An arginine stands near the start of a helix on the universal stress protein family protein from Anaerotignum, offering a binder both a positive charge and a long hydrocarbon stem to lean on. That helix, a second one and a stretch near the end of the chain formed the site for a 113-residue nanobody.

Target sequence: MITEKKEKVLVLATAQKNALRLIDYGFSLALANDGELHILHVQKGTSVFDGKDTLKRLQELIDYGSRLGACIHVQCDNDVAGCVGGFIEKEEITRVILGEAPLSKEEKALGEWDRIVEVIPETVRLHVVVKEEIQLHRMII

Starting nanobody: DVQLVESGGGLVQPGGSLRLSCAASESIVSISNMAWYRQGPGEQRELVAVITPEDNIGYADSVKGRFTISRDNAKNMVYLLMSNLRPEDTAVYYCNRVGYDPWGQGTQVTVSS

Modelled complex:
Amino acid sequence: MITEKKEKVLVLATAQKNALRLIDYGFSLALANDGELHILHVQKGTSVFDGKDTLKRLQELIDYGSRLGACIHVQCDNDVAGCVGGFIEKEEITRVILGEAPLSKEEKALGEWDRIVEVIPETVRLHVVVKEEIQLHRMII
Amino acid sequence: DVQLVESGGGLVQPGGSLRLSCAASESIVSISNMAWYRQGPGEQRELVAVITPEDNIGYADSVKGRFTISRDNAKNMVYLLMSNLRPEDTAVYYCNRVGYDPWGQGTQVTVSS
């Protein structure tokens, strides 16, 4: 049974170490389901030019995503989880590709990864891509 | 670690066919998004075909209608049947689980008139 809703795969490129792997995973799902590939980067602050590594990473994302035909979205917002949640609802995203939770004490203390997971609706399939292998954990209840 | 071994490459003339095989050392084919990639001389590796655990299949536009991906879960095998080969299909072909960094040796496909 084909639903009226087309698969819309969202890659959250906030997990900086494995962004290209996330895009590859998202692209494979979009391709296999004749769906759309979306890449979202939310930059805290008011400008993507605040850091040298941030700009380089964005250039890499744009170049790579464009070659795959992705819709690339860059937004500045201090409320990253809220931005992600709003984007998912507005664009009717059906699958989210997210990197593994951060290991640094500073990032863990901020709880941003957990807040992002919390805003993903239960009807949206969440895929968590880990560094050494992809886990087929379904966080769908 | 899971080992993935590609085979079946070779030299063929344009219009020819080849069937590539990918053997997995563990039972991961039935539960993974499995894909074939290729890398031509001086080029970046690109996804060619993908098959999901649910048997959804996708192809890159450059190979649609000419290539067919399939799998045999009982044998832990993934296949790529390549038909109507063109010189631009010349590349090293790799099989992998989507998103994994470690790559096998690949298998060379050369299409030459």

Residues are numbered sequentially along each chain, without an antibody numbering scheme. All structures and binding outcomes here were computed, and none was measured.

In the starting model, that arginine, target R21, formed a salt bridge with D101 in the binder's CDR3 loop and a hydrogen bond with the backbone of binder G99. Binder V98 rested on target Y25 and S28, and binder Y100 lay along target E132, E133 and I134. CDR2 covered the helix around target L31 and A32, while the framework reached target F27 and R67. This design was the first running best.

## Trial 1: I31→W, N33→D, Y100→R

Together, the binder replacements I31→W, N33→D and Y100→R were predicted to leave binding about the same. In CDR1, W31 found no steady partner, but D33 gained a hydrogen bond to target S28. R100 only grazed target E132, giving up the tyrosine's packing. The pose shifted, and binder E46 paired with target R67. Gains and losses may have cancelled, and the starting design stayed.

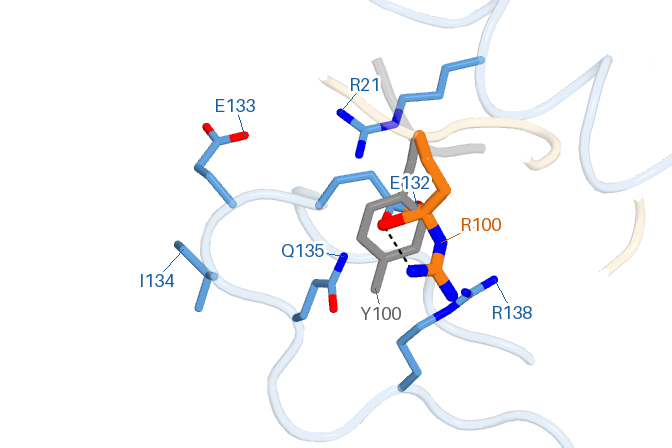
Y100→R, with the old side chain in gray, the new one in orange, and target residues including R21, E132 and I134 in blue. The close-ups each come from a single predicted structure, whose polar contacts are dashed; only those that persist from model to model count as bonds in the text.

## Trial 2: G58→T, Y100→M

The variant with G58→T and Y100→M was predicted to bind far worse. It could not be placed reliably, so its contacts were unknown. Threonine added bulk near target L31 and A32, while methionine removed the ring lying along target E132 to I134. Either could have been costly.

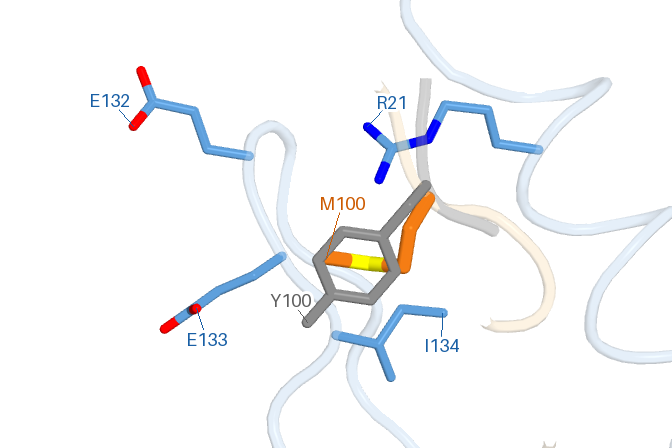
Y100→M overlaid on the earlier pose, near target R21, E132, E133 and I134.

## Trial 3: Y59→M, V98→W

Combining Y59→M with V98→W was predicted to weaken binding greatly, and no dependable complex emerged. Binder Y59 had only brushed the target, whereas V98 sat directly against target Y25 and S28. Tryptophan may have been too large for that spot, though it was not tested alone.

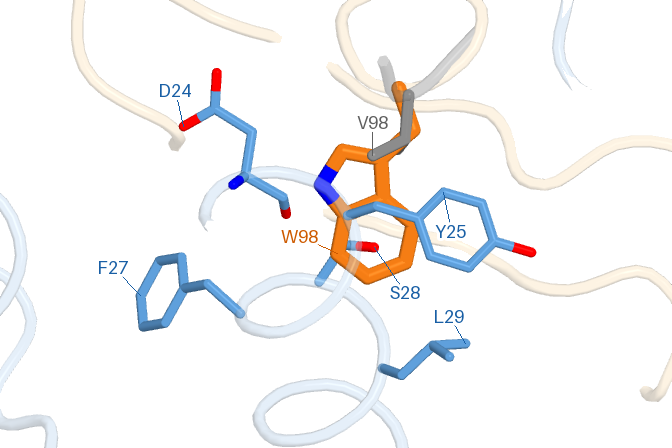
V98→W superimposed on the earlier pose, beside target D24, Y25 and S28.

## Trial 4: T52→K, Y100→L

With T52→K and Y100→L, predicted binding was much weaker. The pose became uncertain. A long, charged side chain had replaced a small one at the edge of target A32, and leucine had replaced the CDR3 tyrosine, but their effects could not be separated.

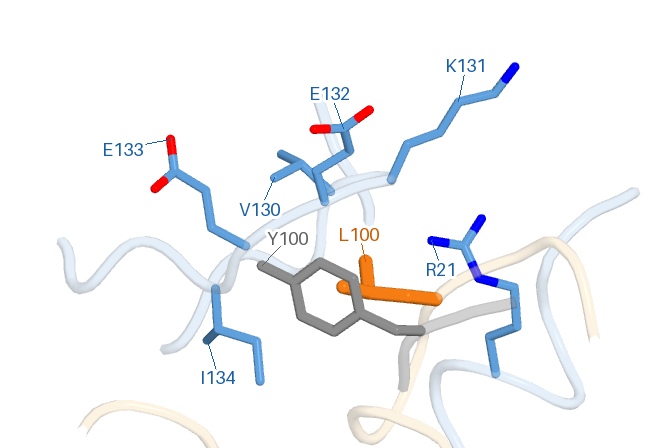
Y100→L with target R21 and the stretch from V130 to I134.

## Trial 5: N33→D, N56→K

The pair N33→D and N56→K was predicted to strengthen binding and became the running best. Binder N56 had touched target A32 and hydrogen-bonded to target N33. The longer lysine lay against target L31 and formed a salt bridge with target D34, using both its hydrocarbon stem and its charged tip. Binder D33 again hydrogen-bonded to target S28, whose hydroxyl suits a carboxylate.

The pose also shifted, with target R67 trading its hydrogen bond to binder Q44 for a salt bridge to binder E46. Neither replacement could claim the gain alone.

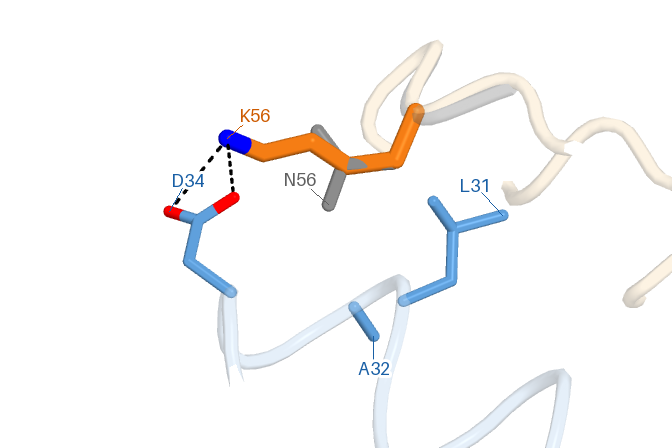
N56→K near target L31, A32 and D34, with the old binder overlaid on the new pose.

## Trial 6: V50→L, T52→N, Y59→R

Predicted binding hardly moved with V50→L, T52→N and Y59→R, so they were not kept. Binder L50 held on to target F27 and exchanged target L31 for S28, while binder N52 and R59 remained peripheral. Leucine apparently served much as valine had on this largely hydrophobic patch.

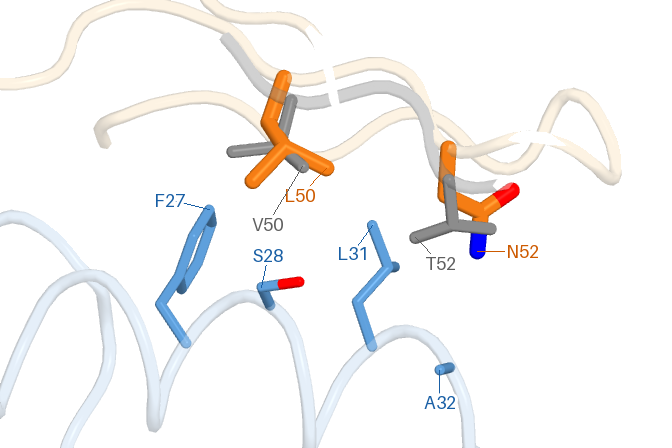
V50→L and T52→N beside target F27, S28, L31 and A32.

## Trial 7: G58→K, G99→T, Y100→V

A design carrying G58→K, G99→T and Y100→V was predicted to bind far worse and had no trustworthy pose. Side chains now occupied former glycine positions near target F27 and R21, and the ring that had met target E133 and I134 was gone. Crowding and lost packing were both plausible causes.

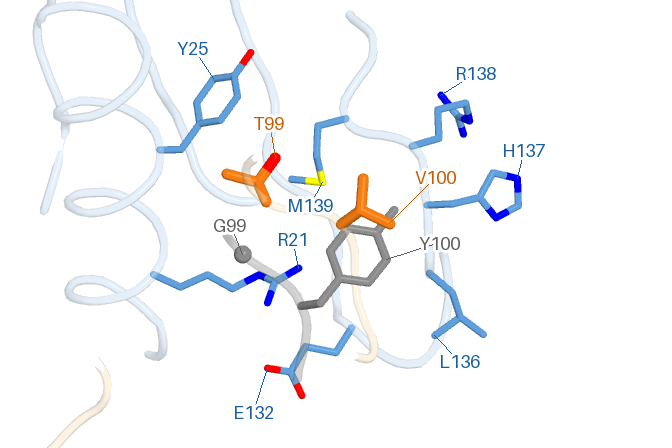
G99→T and Y100→V with target residues including R21, Y25 and E132.

## Trial 8: T52→W, K56→I

T52→W and K56→I were predicted to weaken binding sharply, leaving the binder's position unresolved. Isoleucine is hydrophobic like the stem of lysine, but it cannot form a salt bridge with target D34. The bulky tryptophan may also have crowded the helix around target A32.

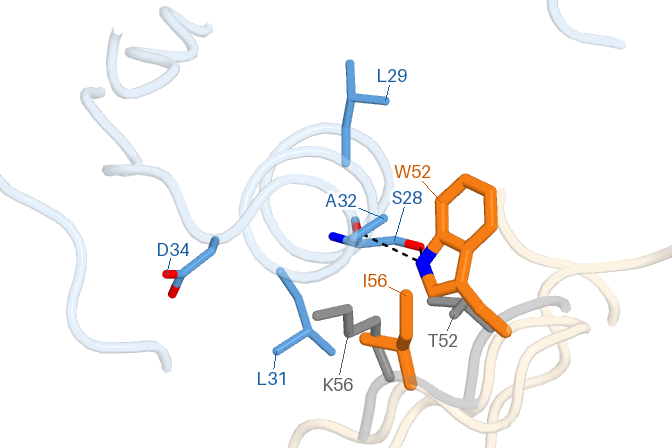
T52→W and K56→I with target S28, L31, A32 and D34.

## Trial 9: K56→S

On its own, K56→S was predicted to weaken binding greatly. No reliable pose remained. Serine has neither the reach to lie across target L31 nor the charge to pair with target D34, which suggests that the running best depended on one or both of these features of lysine.

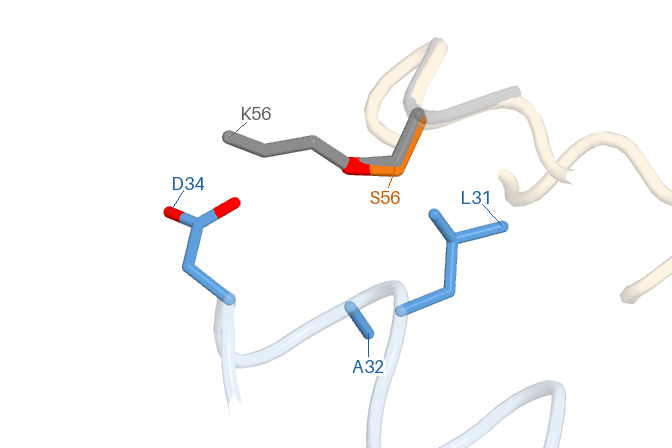
K56→S placed on the earlier pose, near target L31, A32 and D34.

## Trial 10: V50→T, K56→S

The nanobody with V50→T and K56→S was predicted to bind far worse, again without a settled pose. Threonine put a hydroxyl where valine had met target F27 and L31. Since K56→S had been so damaging alone, this said little about position 50.

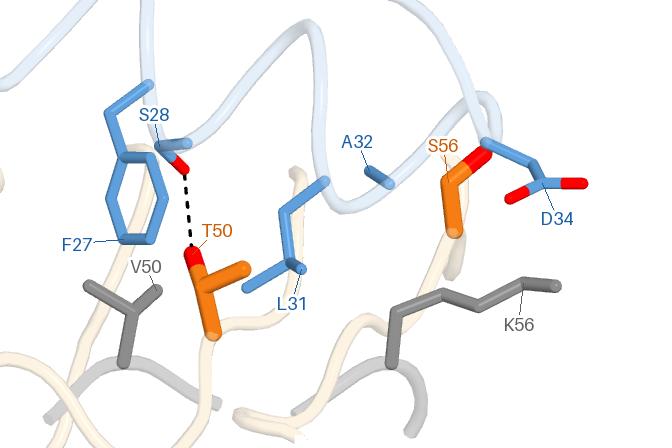
V50→T and K56→S with target F27, L31 and D34.

## Trial 11: G99→A

The single replacement G99→A was predicted to strengthen binding and was carried forward. Alanine preserved the hydrogen bond from its backbone to target R21, and elsewhere binder T52 settled against target A32. Alanine is less flexible than glycine, so it may have steadied CDR3 while adding very little bulk.

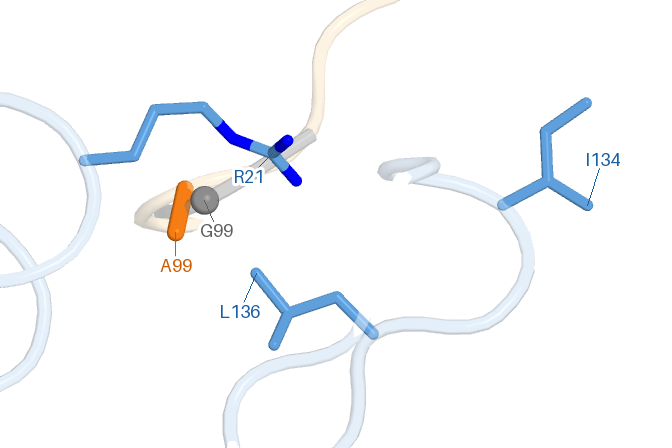
G99→A beside target R21, I134 and L136.

## Trial 12: V50→T, V98→S, Y100→F

Making V50→T, V98→S and Y100→F together gave much weaker predicted binding and no credible pose. Binder V50 had rested on target F27 and L31, and binder V98 on target D24 and S28. Making both polar may have loosened the grip on the helix, although removing the tyrosine's hydroxyl could also have contributed.

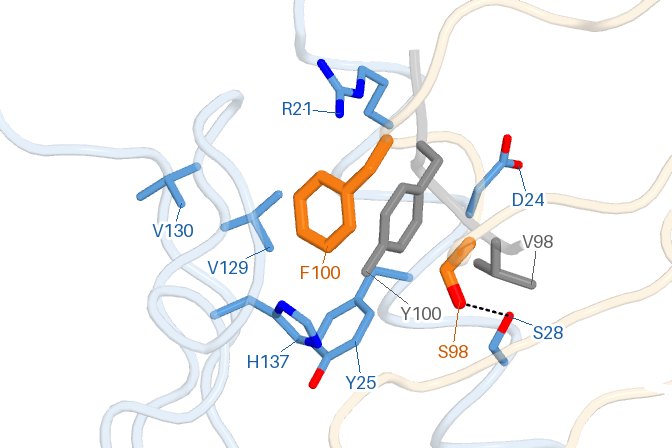
Y100→F and V98→S with target residues including R21, D24, Y25 and S28.

## Trial 13: V50→W, P102→T

V50→W with P102→T was predicted to bind far worse, and its placement was uncertain. The space beside target F27 had accepted valine and leucine but perhaps could not hold tryptophan. Binder P102 had no lasting target contact, yet replacing it might have altered the shape of CDR3.

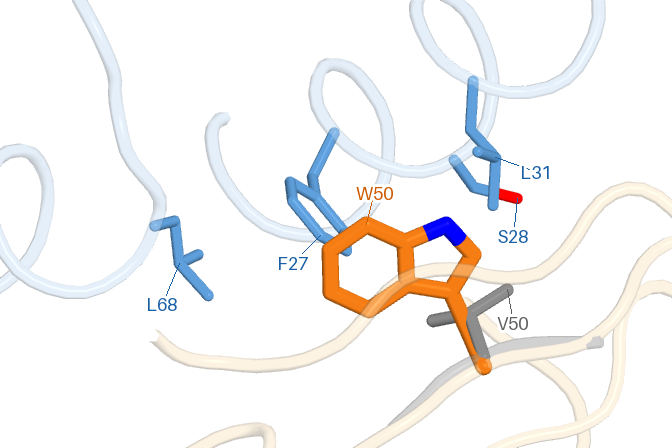
V50→W overlaid on the earlier pose, among target F27, S28, L31 and L68.

## Trial 14: I57→T, Y59→I, A99→S

The combination of I57→T, Y59→I and A99→S was predicted to weaken binding. Binder positions 57 and 59 still only skimmed target L31 and F27. Where A99 had hydrogen-bonded to target R21 through its own backbone, S99 bonded to the arginine's backbone. Binder K56 even gained contact with target A32, so the contacts did not clearly explain the loss.

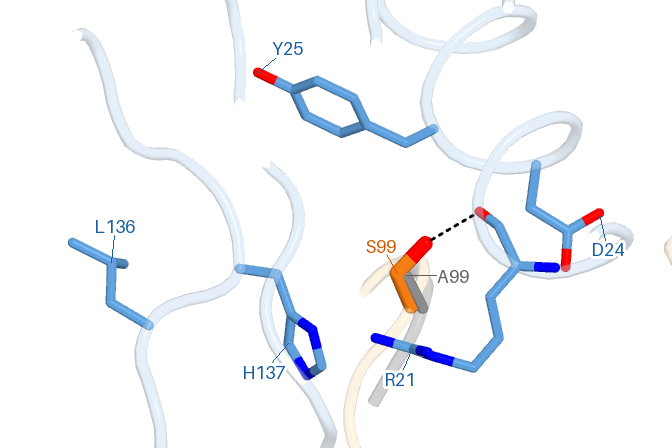
A99→S near target R21, D24 and Y25.

## Trial 15: S32→P, G58→P

Introducing S32→P and G58→P was predicted to weaken binding severely, and no convincing complex formed. Neither original residue had much contact with the target. Proline restricts the backbone and removes its hydrogen-bond donor, so distortion of CDR1 or CDR2 was a possible cause.

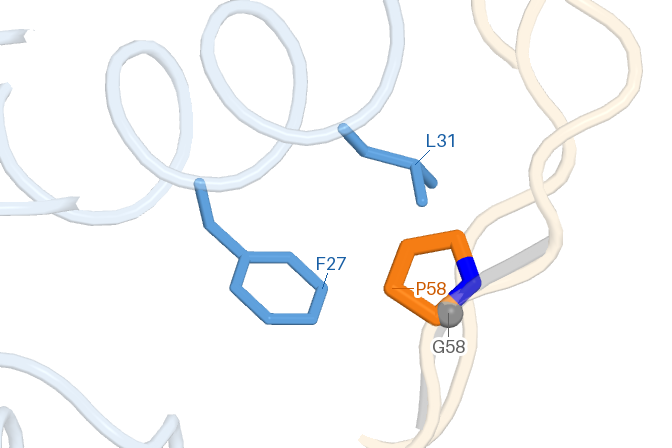
G58→P superimposed on the earlier pose, next to target F27 and L31.

## Trial 16: V50→H, V98→N, Y100→R

With V50→H, V98→N and Y100→R, the design was predicted to bind far worse. It lacked a dependable pose. As in trial 12, both helix-facing valines became polar, which may have spoiled their packing. The binder also lost the tyrosine that had touched target I134.

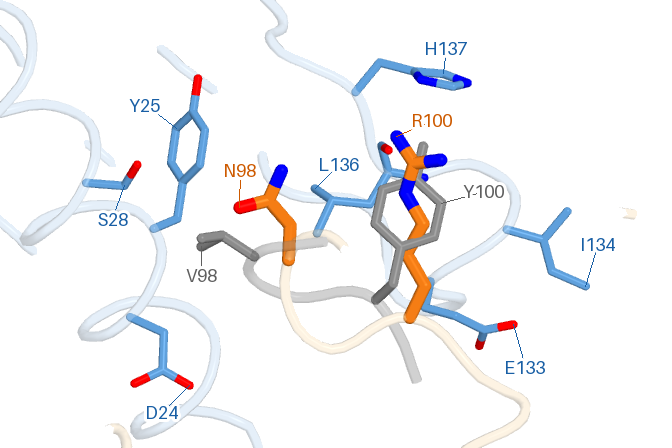
V98→N and Y100→R placed on the earlier pose, with target D24, S28 and I134.

## Trial 17: S32→D, I57→L, D101→L

The variant bearing S32→D, I57→L and D101→L was predicted to bind better and became the running best. Binder D32 had no steady partner, and L57 only brushed target L31. Binder L101 gave up the salt bridge to target R21 but still lay against it, plausibly suiting the arginine's hydrocarbon stem.

Elsewhere, binder K56 gained packing and a hydrogen bond at target A32, binder A99 met target Y25, and binder Y100 left target I134. The gain could not be assigned to any one replacement.

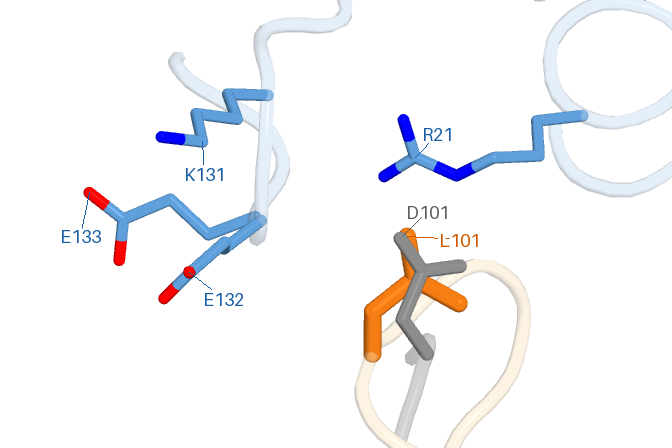
D101→L with target R21, K131, E132 and E133.

## Trial 18: Y59→R, V98→L

Y59→R and V98→L were predicted to weaken binding greatly. Binder R59 stayed marginal, while L98 kept target D24 but lost target S28. In CDR2, T52 came away from target L31 and A32, and K56 lost its hydrogen bond to the A32 backbone. Because Y59→R had been tolerated in trial 6, the larger residue at 98 was the likelier cause, perhaps by levering the binder off the helix.

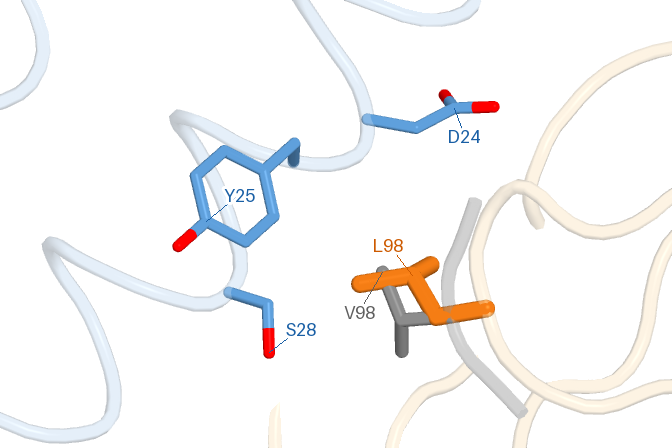
V98→L beside target D24, Y25 and S28.

## What this target wants

The overall best was the design from trial 17, predicted to bind far better than the start, with a confidently modelled interface. It carried S32→D, N33→D, N56→K, I57→L, G99→A and D101→L.

Final sequence: DVQLVESGGGLVQPGGSLRLSCAASESIVSIDDMAWYRQGPGEQRELVAVITPEDKLGYADSVKGRFTISRDNAKNMVYLLMSNLRPEDTAVYYCNRVAYLPWGQGTQVTVSS

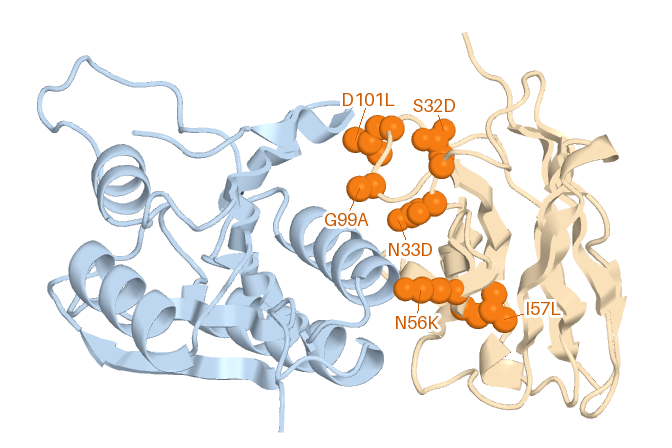
The final complex, with the target in pale blue, the binder in pale orange and the side chains that differ from the start as orange spheres.

The predictions favored a binder that follows the target helix closely from R21 to the loop at D34. The clearest evidence, from single replacements, supported lysine at binder position 56, reaching across target L31 to D34, and alanine at 99, with its backbone bonded to target R21.

Between those ends, the favored binder had aspartate at 33 for target S28, a modest aliphatic residue at 50 for target F27 and L31, threonine at 52 against target L31 and A32, and a compact valine at 98 against target D24 and S28. Leucine served at 101, so a salt bridge to target R21 appeared dispensable. Framework residues E46, L47 and D61 held the second helix around target R67.

The predictions argued most directly against removing binder K56. Less certainly, because these changes came in combinations, they disfavored tryptophan or polar residues at 50, larger or polar residues at 98, bulky residues at 52, and replacing G58. Most variants that changed Y100 also fared poorly, although it was not among the final contacts.